The chemical problem here is a mixed surface. A binder has to cover greasy side chains and, within the same footprint, cope with several positive charges and with exposed backbone that wants hydrogen-bond partners. Too much polarity wastes the greasy patches, while too much grease leaves the polar groups unanswered.

The target is a GAF domain-containing protein from *Saccharopolyspora shandongensis*, and the binder is a 67-residue minibinder. Every structure and every binding outcome in these notes is inferred by computation; none has been observed in an experiment.

Target sequence: MKTMSIRGLGAPPDDPEKAAGEEAARQHRLRALGITAQPDREFDEIAHGLARALGTPHAMVNVFLDQTQVFIGLHTPSMQHSLVLHDTARMSRIMSRDKGFCPLTVRRRVPLAIKNVFGVPLFASNDVVDRFQVQTYLGAPLIDHTGTALGTTCVVGNEPRDWQQSHVELIKSTARDVLDLMYQRRQR

Starting binder sequence: MEIKYTKKELIKLIKWILKNMLVTEKGREALEFFLELLEESGNGDEYNDEEKEIVKKVFKVIDLIDV

On the target, the site combines an N-terminal strand (Met4 to Leu9) and its flanking loops, a loop region from Lys115 to Ala124, and helix residues including Arg108 and Val168. Ile6, Leu9, Leu122 and Phe123 supply grease; Lys2, Arg7, Arg108 and Lys115 supply positive charge.

In the starting binder, Trp16 sits against target Ile114, Val117, Gly119 and Val120, and its side chain hydrogen-bonds to the backbone of Phe118. The backbones of binder Asn20 and Leu22 pair with those of target Lys115 and Ala113. Tyr5 covers Leu122, and the last helix, with the tail after it, lies near Leu9, Gly10, Arg108 and Pro111.

## Candidate 1: helix 3 and the C-terminal tail

The substitutions are p.Ile62Leu and p.Val67Pro. In the parent sequence, Ile62 on helix 3 touches target Leu9, and its backbone hydrogen-bonds to Arg108. Val67, the last residue, rests on Pro111 and Val168, with a backbone hydrogen bond to Gln165.

Computed binding is essentially unchanged, so the parent sequence stays. The model does not place either new residue reliably, so the contacts cannot say whether the two changes are both neutral or offset each other.

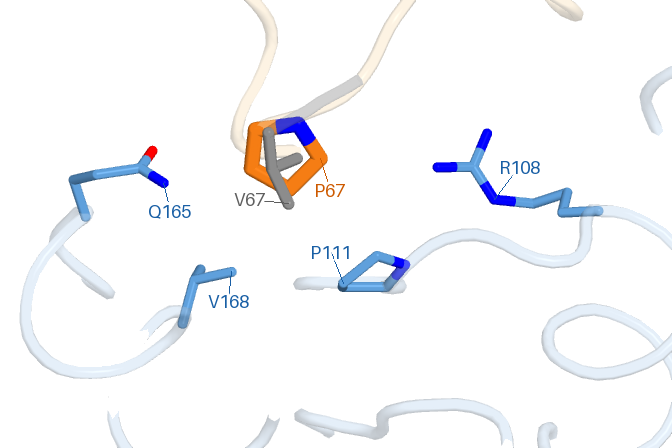
Close-up of p.Val67Pro, with the old side chain gray, the new one orange, and target residues Arg108, Pro111, Gln165 and Val168 blue. Throughout, dashed lines are the polar contacts of just the one model drawn; the description keeps to bonds found in a majority of the models.

## Candidate 2: the first strand and the tail

p.Val67Pro appears again, now with p.Glu2Tyr. Glu2, on the binder's first strand, has no steady contact with the target; Val67 is as before.

Computed binding goes up, and both substitutions carry forward. Pro67 still covers target Pro111 and Val168 but no longer shows the hydrogen bond to Gln165. Tyr2 has no steady contact of its own. Removing a negative charge and adding an aromatic ring may help at position 2, but the pair was changed together and the contacts do not settle it.

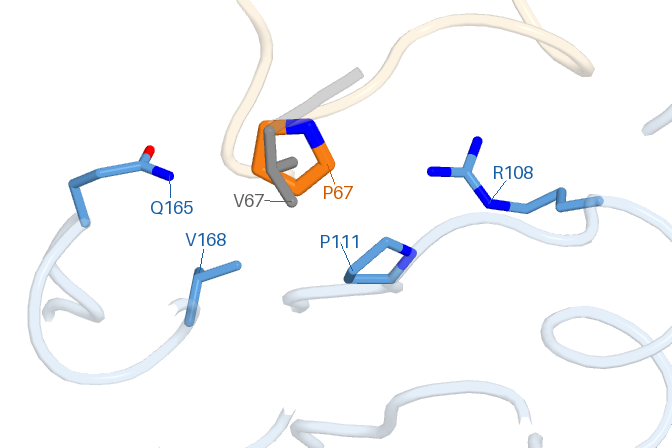
Close-up of p.Val67Pro beside target residues Arg108, Pro111, Gln165 and Val168.

## Candidate 3: strand 1 and helix 3

The substitutions are p.Tyr5Met and p.Ile62Leu. Tyr5, on strand 1, lies against target Leu122; Ile62 still touches Leu9 and reaches Arg108 through its backbone.

This version is less likely to bind, by the model, and the parent sequence is kept. Neither new side chain has a trustworthy position, so the loss cannot be assigned to one of them.

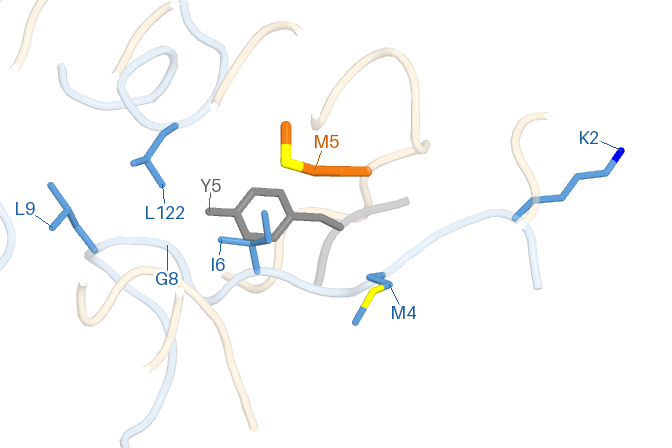
Close-up of p.Tyr5Met, with target residues Lys2, Met4, Ile6, Gly8, Leu9 and Leu122.

## Candidate 4: two neighbors on helix 3

Here p.Phe59Met joins p.Ile62Leu. Phe59 covers target Gly10, Ala11 and Pro12, while Ile62 keeps its contacts with Leu9 and Arg108.

The predicted loss is large, and the parent sequence stands. Again the model gives no dependable placement for the new residues. Losing an aromatic ring over Pro12 is one possible cost, though the pairing with p.Ile62Leu leaves this open.

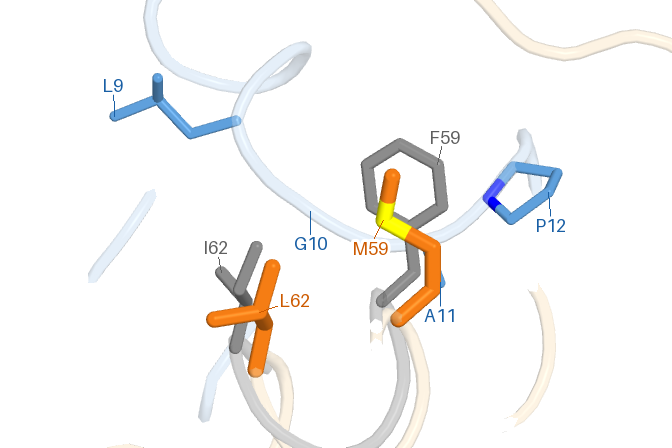
Close-up of p.Phe59Met and p.Ile62Leu, laid onto the earlier design's pose, near target residues Leu9, Gly10, Ala11 and Pro12.

## Candidate 5: strand 1 and the end of helix 3

p.Tyr5Met returns, now with p.Leu64Ser and p.Ile65Asn. Tyr5 touches target Leu122, Leu64 has no steady contact, and Ile65 uses its backbone to hydrogen-bond to Arg108.

This combination is predicted to boost binding, and all three substitutions join the parent sequence. Met5 now pairs backbone to backbone with target Met4 and touches Ile6 as well as Leu122. Asn65 keeps the Arg108 hydrogen bond. Nearby, Tyr2 gains contact with Arg7, Ile3 pairs with the backbone of Ile6, and Glu46 meets Lys2; Trp16 loses Gly119. A plausible reason is that methionine, being hydrophobic, suits Ile6 and Leu122, but the three changes are not separated.

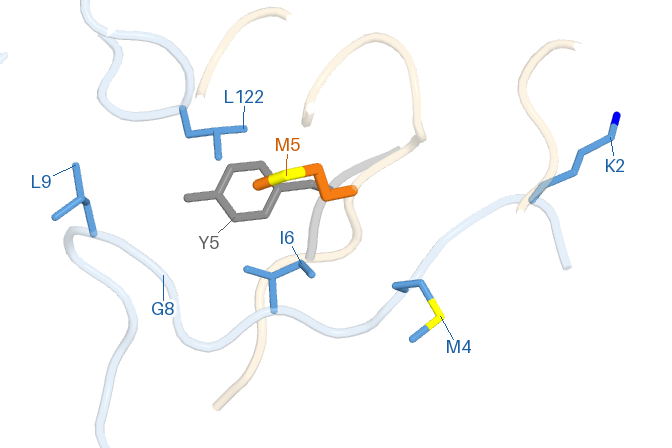
Close-up of p.Tyr5Met, with target residues Lys2, Met4, Ile6, Gly8, Leu9 and Leu122.

## Candidate 6: helix 1 and the loop after it

The substitutions are p.Leu13Ile and p.Leu22Phe. Leu13 touches target Pro121 and Leu122. Leu22 pairs with the backbone of Ala113 and also contacts that residue.

Predicted affinity decreases, and the parent sequence is unchanged. Yet Phe22 reaches much more of the target: Ala113, Lys115, Trp163, Gln164, Gln165 and Val168. Ile13 moves to Ile6, and Pro67 gains a backbone hydrogen bond to Lys172. Meanwhile Tyr2 loses Arg7, Ile3 loses its pairing with Ile6, and Met5 loses Leu122. The likely reading is that local gains at position 22 do not repay losses along strand 1.

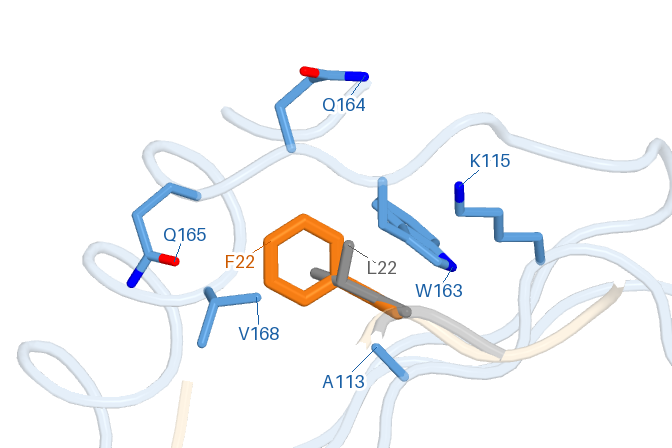
Close-up of p.Leu22Phe, with target residues Ala113, Lys115, Trp163, Gln164, Gln165 and Val168.

## Candidate 7: a loop tyrosine and helix 3

The substitutions are p.Tyr47Leu and p.Phe59Met. Tyr47 pairs with the backbone of target Met1 and lies over Lys2, Thr3 and Met4. Phe59 now rests on Ile6.

The model expects weaker binding, so neither change is kept. Leu47 has no steady contact, and Met59 has only faint ones with Met4, Leu9 and Gly10. Several strand 1 contacts also go: Tyr2 with Arg7, Ile3 with Ile6, Met5 with the backbone of Met4. Leucine has neither the ring nor the hydroxyl of tyrosine, which may matter beside Lys2 and Thr3.

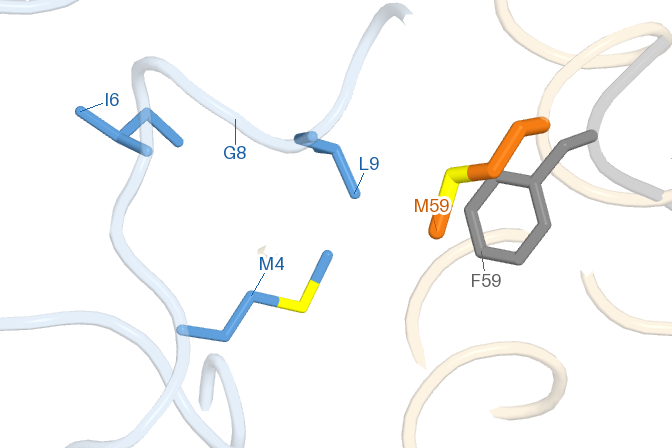
Close-up of p.Phe59Met, with target residues Met4, Ile6, Gly8 and Leu9.

## Candidate 8: helix 1 and helix 3

p.Phe59Met is tried with p.Glu9Gln. Glu9 has no steady contact with the target, and Phe59 sits on Ile6.

There is a predicted gain, and both substitutions enter the parent sequence. Met59 keeps the contact with Ile6, as one hydrophobic side chain replacing another reasonably could. Elsewhere, Met1 pairs with the backbone of target Gly8, Trp16 regains Gly119, and Leu22 touches Lys115. Gln9 makes no steady contact, so its share is unknown.

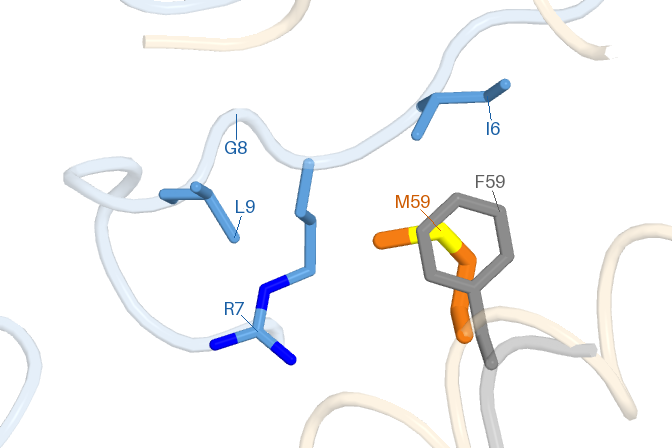
Close-up of p.Phe59Met, with target residues Ile6, Arg7, Gly8 and Leu9.

## Candidate 9: strand 1 and the tail

The substitutions are p.Tyr2Phe, p.Ile3Met and p.Pro67Leu. Tyr2 touches target Arg7 and hydrogen-bonds to Asp14. Ile3 pairs with the backbone of Ile6 and touches Leu122. Pro67 covers Pro111 and Val168.

Computed binding falls sharply, and the parent sequence stays. Phe2 touches Ser5 and Arg7 but loses the bond to Asp14; phenylalanine has no hydroxyl to make one. Met3 keeps its contacts and adds Gly8. Leu67 has only a weak contact with Arg108, while Asn65 loses its hydrogen bond to Arg108 and Asp66 loses Val110. The losses at positions 2 and 67 both fit the result, but they cannot be ranked.

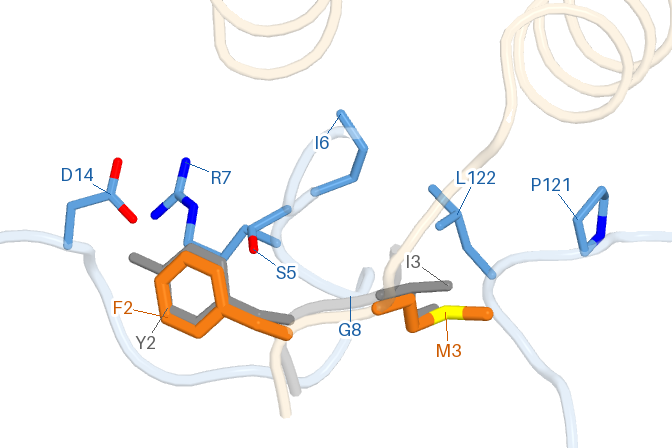
Close-up of p.Ile3Met and p.Tyr2Phe, with target residues Ser5, Ile6, Arg7, Gly8, Asp14, Pro121 and Leu122.

## Candidate 10: strand 1, helix 1 and the loop

The substitutions are p.Lys4Gly, p.Ile17Ala and p.Tyr47Leu. Lys4 touches target Thr3, Ile17 has no steady contact, and Tyr47 covers Lys2, Thr3 and Met4.

This set is predicted to diminish binding, and it is not adopted. None of the three new residues holds a steady contact, and the whole pose shifts. Met5 gains Met4, and Trp16 gains Phe123 and a side-chain hydrogen bond to the backbone of Asn116. In exchange, Met1 loses Gly8, Tyr2 loses Asp14 and Ile3 loses Ile6. The bare glycine and the lost tyrosine may both contribute.

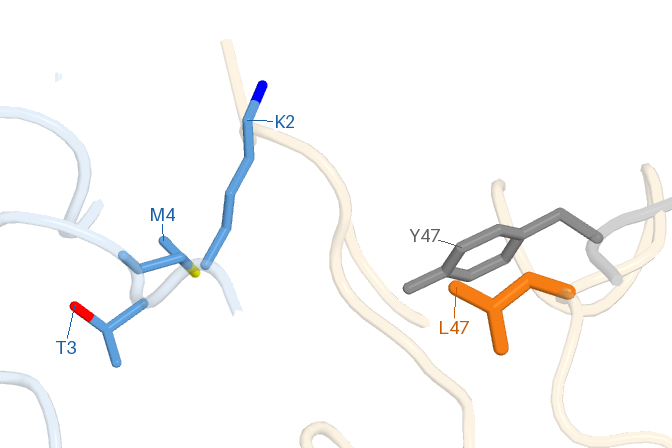
Close-up of p.Tyr47Leu, with target residues Lys2, Thr3 and Met4.

## Candidate 11: the first residue and helix 2

The substitutions are p.Met1Ser and p.Gly27Ser. Met1 pairs with the backbone of target Gly8; Gly27 has no steady contact.

By the model, this version is more likely to bind, and both serines carry forward. Ser1 makes only fleeting contacts, with Ile6, Arg7, Gly8, Ala11 and Pro12, and Ser27 makes none that last. Tyr2 adds Ile6. These contacts do not explain the gain.

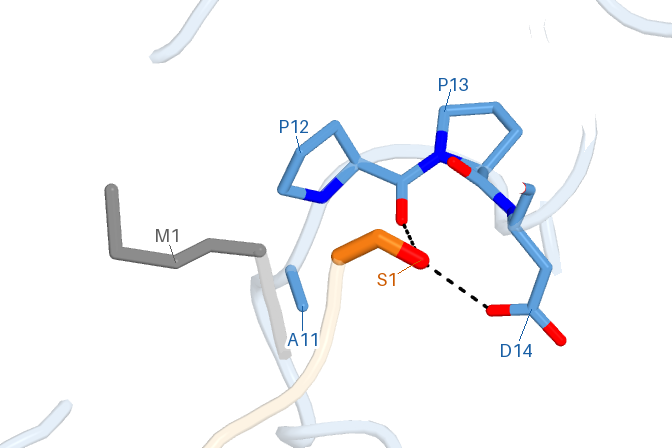
Close-up of p.Met1Ser, with the old binder laid onto the new pose, near target residues Ala11, Pro12, Pro13 and Asp14.

## Candidate 12: strand 1, helix 3 and the tail

The substitutions are p.Ser1Ile, p.Val55Asn and p.Asp66Met. Ser1 has its light contacts, Val55 covers target Met4 and Ile6, and Asp66 lies against Val110.

A large predicted loss follows, and the parent sequence remains. Ile1 brushes only Pro12, Asn55 has weak contacts with Ser5 and Ile6, and Met66 has no steady one. Tyr2 and Ile3 both lose Ile6, and Leu22 loses Lys115. Polar asparagine is probably a poor match for greasy Met4 and Ile6, though the other two changes may also cost.

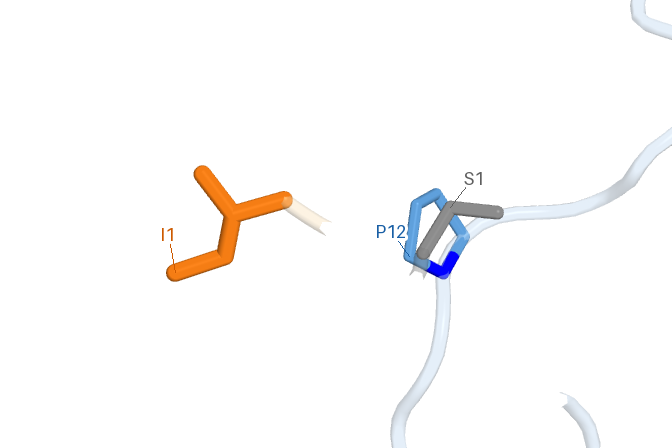
Close-up of p.Ser1Ile, with the old binder laid onto the new pose, near target residue Pro12.

## Candidate 13: helix 2 and helix 3

The substitutions are p.Glu40Asn and p.Ile62Leu. Glu40 has no steady contact, and Ile62 now touches target Leu9 and Arg108 only lightly.

Predicted affinity barely moves, so the parent sequence is retained. Leu62 makes a backbone hydrogen bond to Arg108, Ser1 pairs with Gly10, and Tyr2 reaches Ala11. Against that, Leu22 loses Lys115 and Val55 loses Ile6. Gains and losses may simply balance.

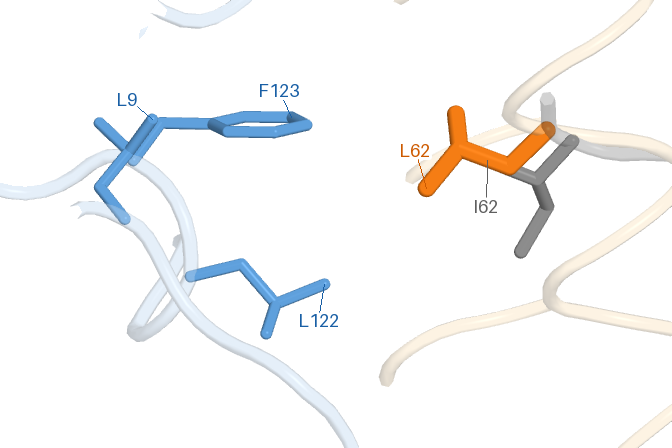
Close-up of p.Ile62Leu, with target residues Leu9, Leu122 and Phe123.

## Candidate 14: two positions on helix 3

p.Ile62Leu is combined with p.Glu51Asp. Glu51 has no steady contact, and Ile62 still has its light ones with target Leu9 and Arg108.

Computed binding goes down, and the parent sequence is kept. Leu62 actually sits more firmly on Leu9 and hydrogen-bonds to Arg108 through its backbone; Asp51 touches nothing steadily. Pro67 loses Pro111, which may be part of the cost, but the contacts do not fully explain the drop.

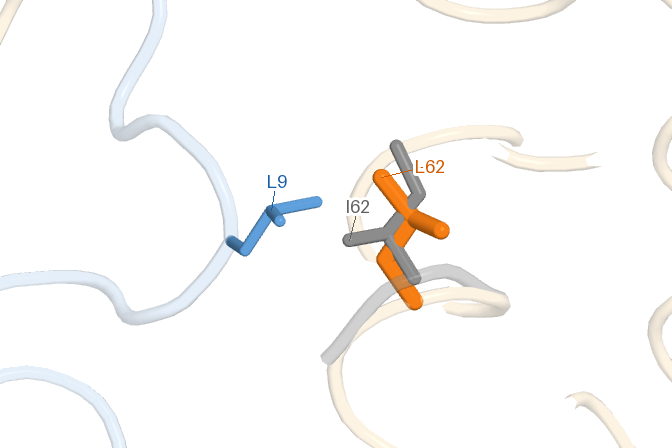
Close-up of p.Ile62Leu, with target residue Leu9.

## Candidate 15: helix 1, its following loop and helix 3

The substitutions are p.Ile17Ala, p.Met21Ile and p.Glu51Asp. Ile17 and Glu51 have no steady contact; Met21 lightly touches target Leu112, Ala113, Ile114 and Lys115.

The result is a predicted gain, and all three changes are accepted. Ile21 touches only Ala113, and neither Ala17 nor Asp51 has a steady contact. Ser1 pairs with the backbone of Gly10, and Tyr2 gains Ala11 and Pro12, while Leu22 loses Lys115 and Val55 loses Ile6. The better-seated strand 1 may be the reason, but no single substitution can claim it.

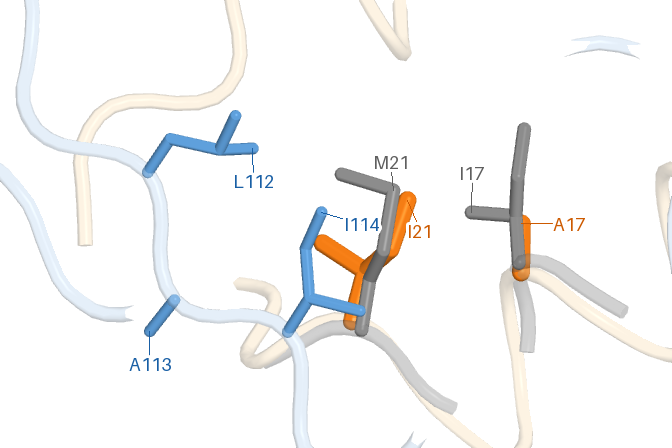
Close-up of p.Met21Ile and p.Ile17Ala, with target residues Leu112, Ala113 and Ile114.

## The final design and what the site favors

This last parent sequence is the overall best, with computed binding far above that of the starting binder.

Final binder sequence: SYIKMTKKQLIKLIKWALKNILVTEKSREALEFFLELLEESGNGDEYNDEDKEIVKKVMKVIDSNDP

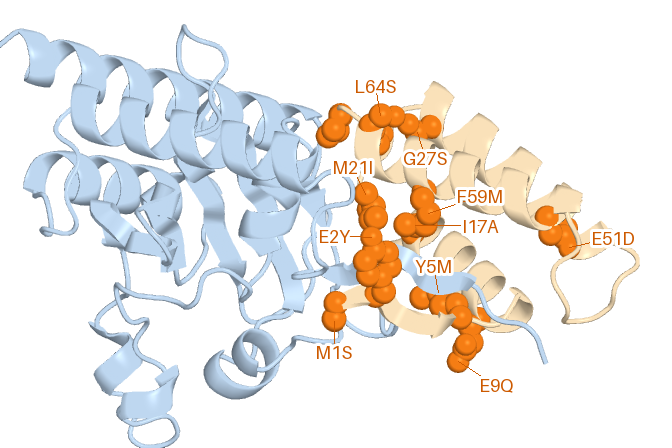
The whole final complex, with the target pale blue, the binder pale orange, and side chains that differ from the start shown as orange spheres.

The predictions favor a binder whose first strand lies along the target's N-terminal strand. Its backbone pairs at positions 1, 3 and 5, and these need a residue that lets the strand sit close. Serine at position 1 fares better than methionine or isoleucine in the sets tried. Position 2 favors tyrosine: its ring covers Arg7, Ala11 and Pro12, and it bonds to Asp14.

Against Ile6, the predictions favor flexible, hydrophobic side chains: methionine at positions 5 and 59. Both fail in some combinations and succeed in others, so context matters. Valine at 55 suits Met4, and asparagine there appears in a much weaker set. Tyrosine at 47 covers Lys2, Thr3 and Met4; leucine loses those contacts in both sets that include it.

Trp16 anchors the other side, filling the greasy patch around Ile114, Val117 and Val120 while its side chain bonds to target backbone. It is never varied, so its importance is inferred from contacts alone. Nearby, the backbones of Asn20 and Leu22 pair with Lys115 and Ala113. At the far end, the backbones of residues 62, 63 and 65 answer Arg108, and proline at 67 fits Pro111 and Val168.

What to avoid, on this evidence, is trading strand 1 contacts for extra bulk elsewhere, as with phenylalanine at 22, or placing leucine at 47 or 67. Leucine at 62 never accompanies a predicted gain. Because every candidate changes at least two positions, these remain leanings for single residues, not proofs.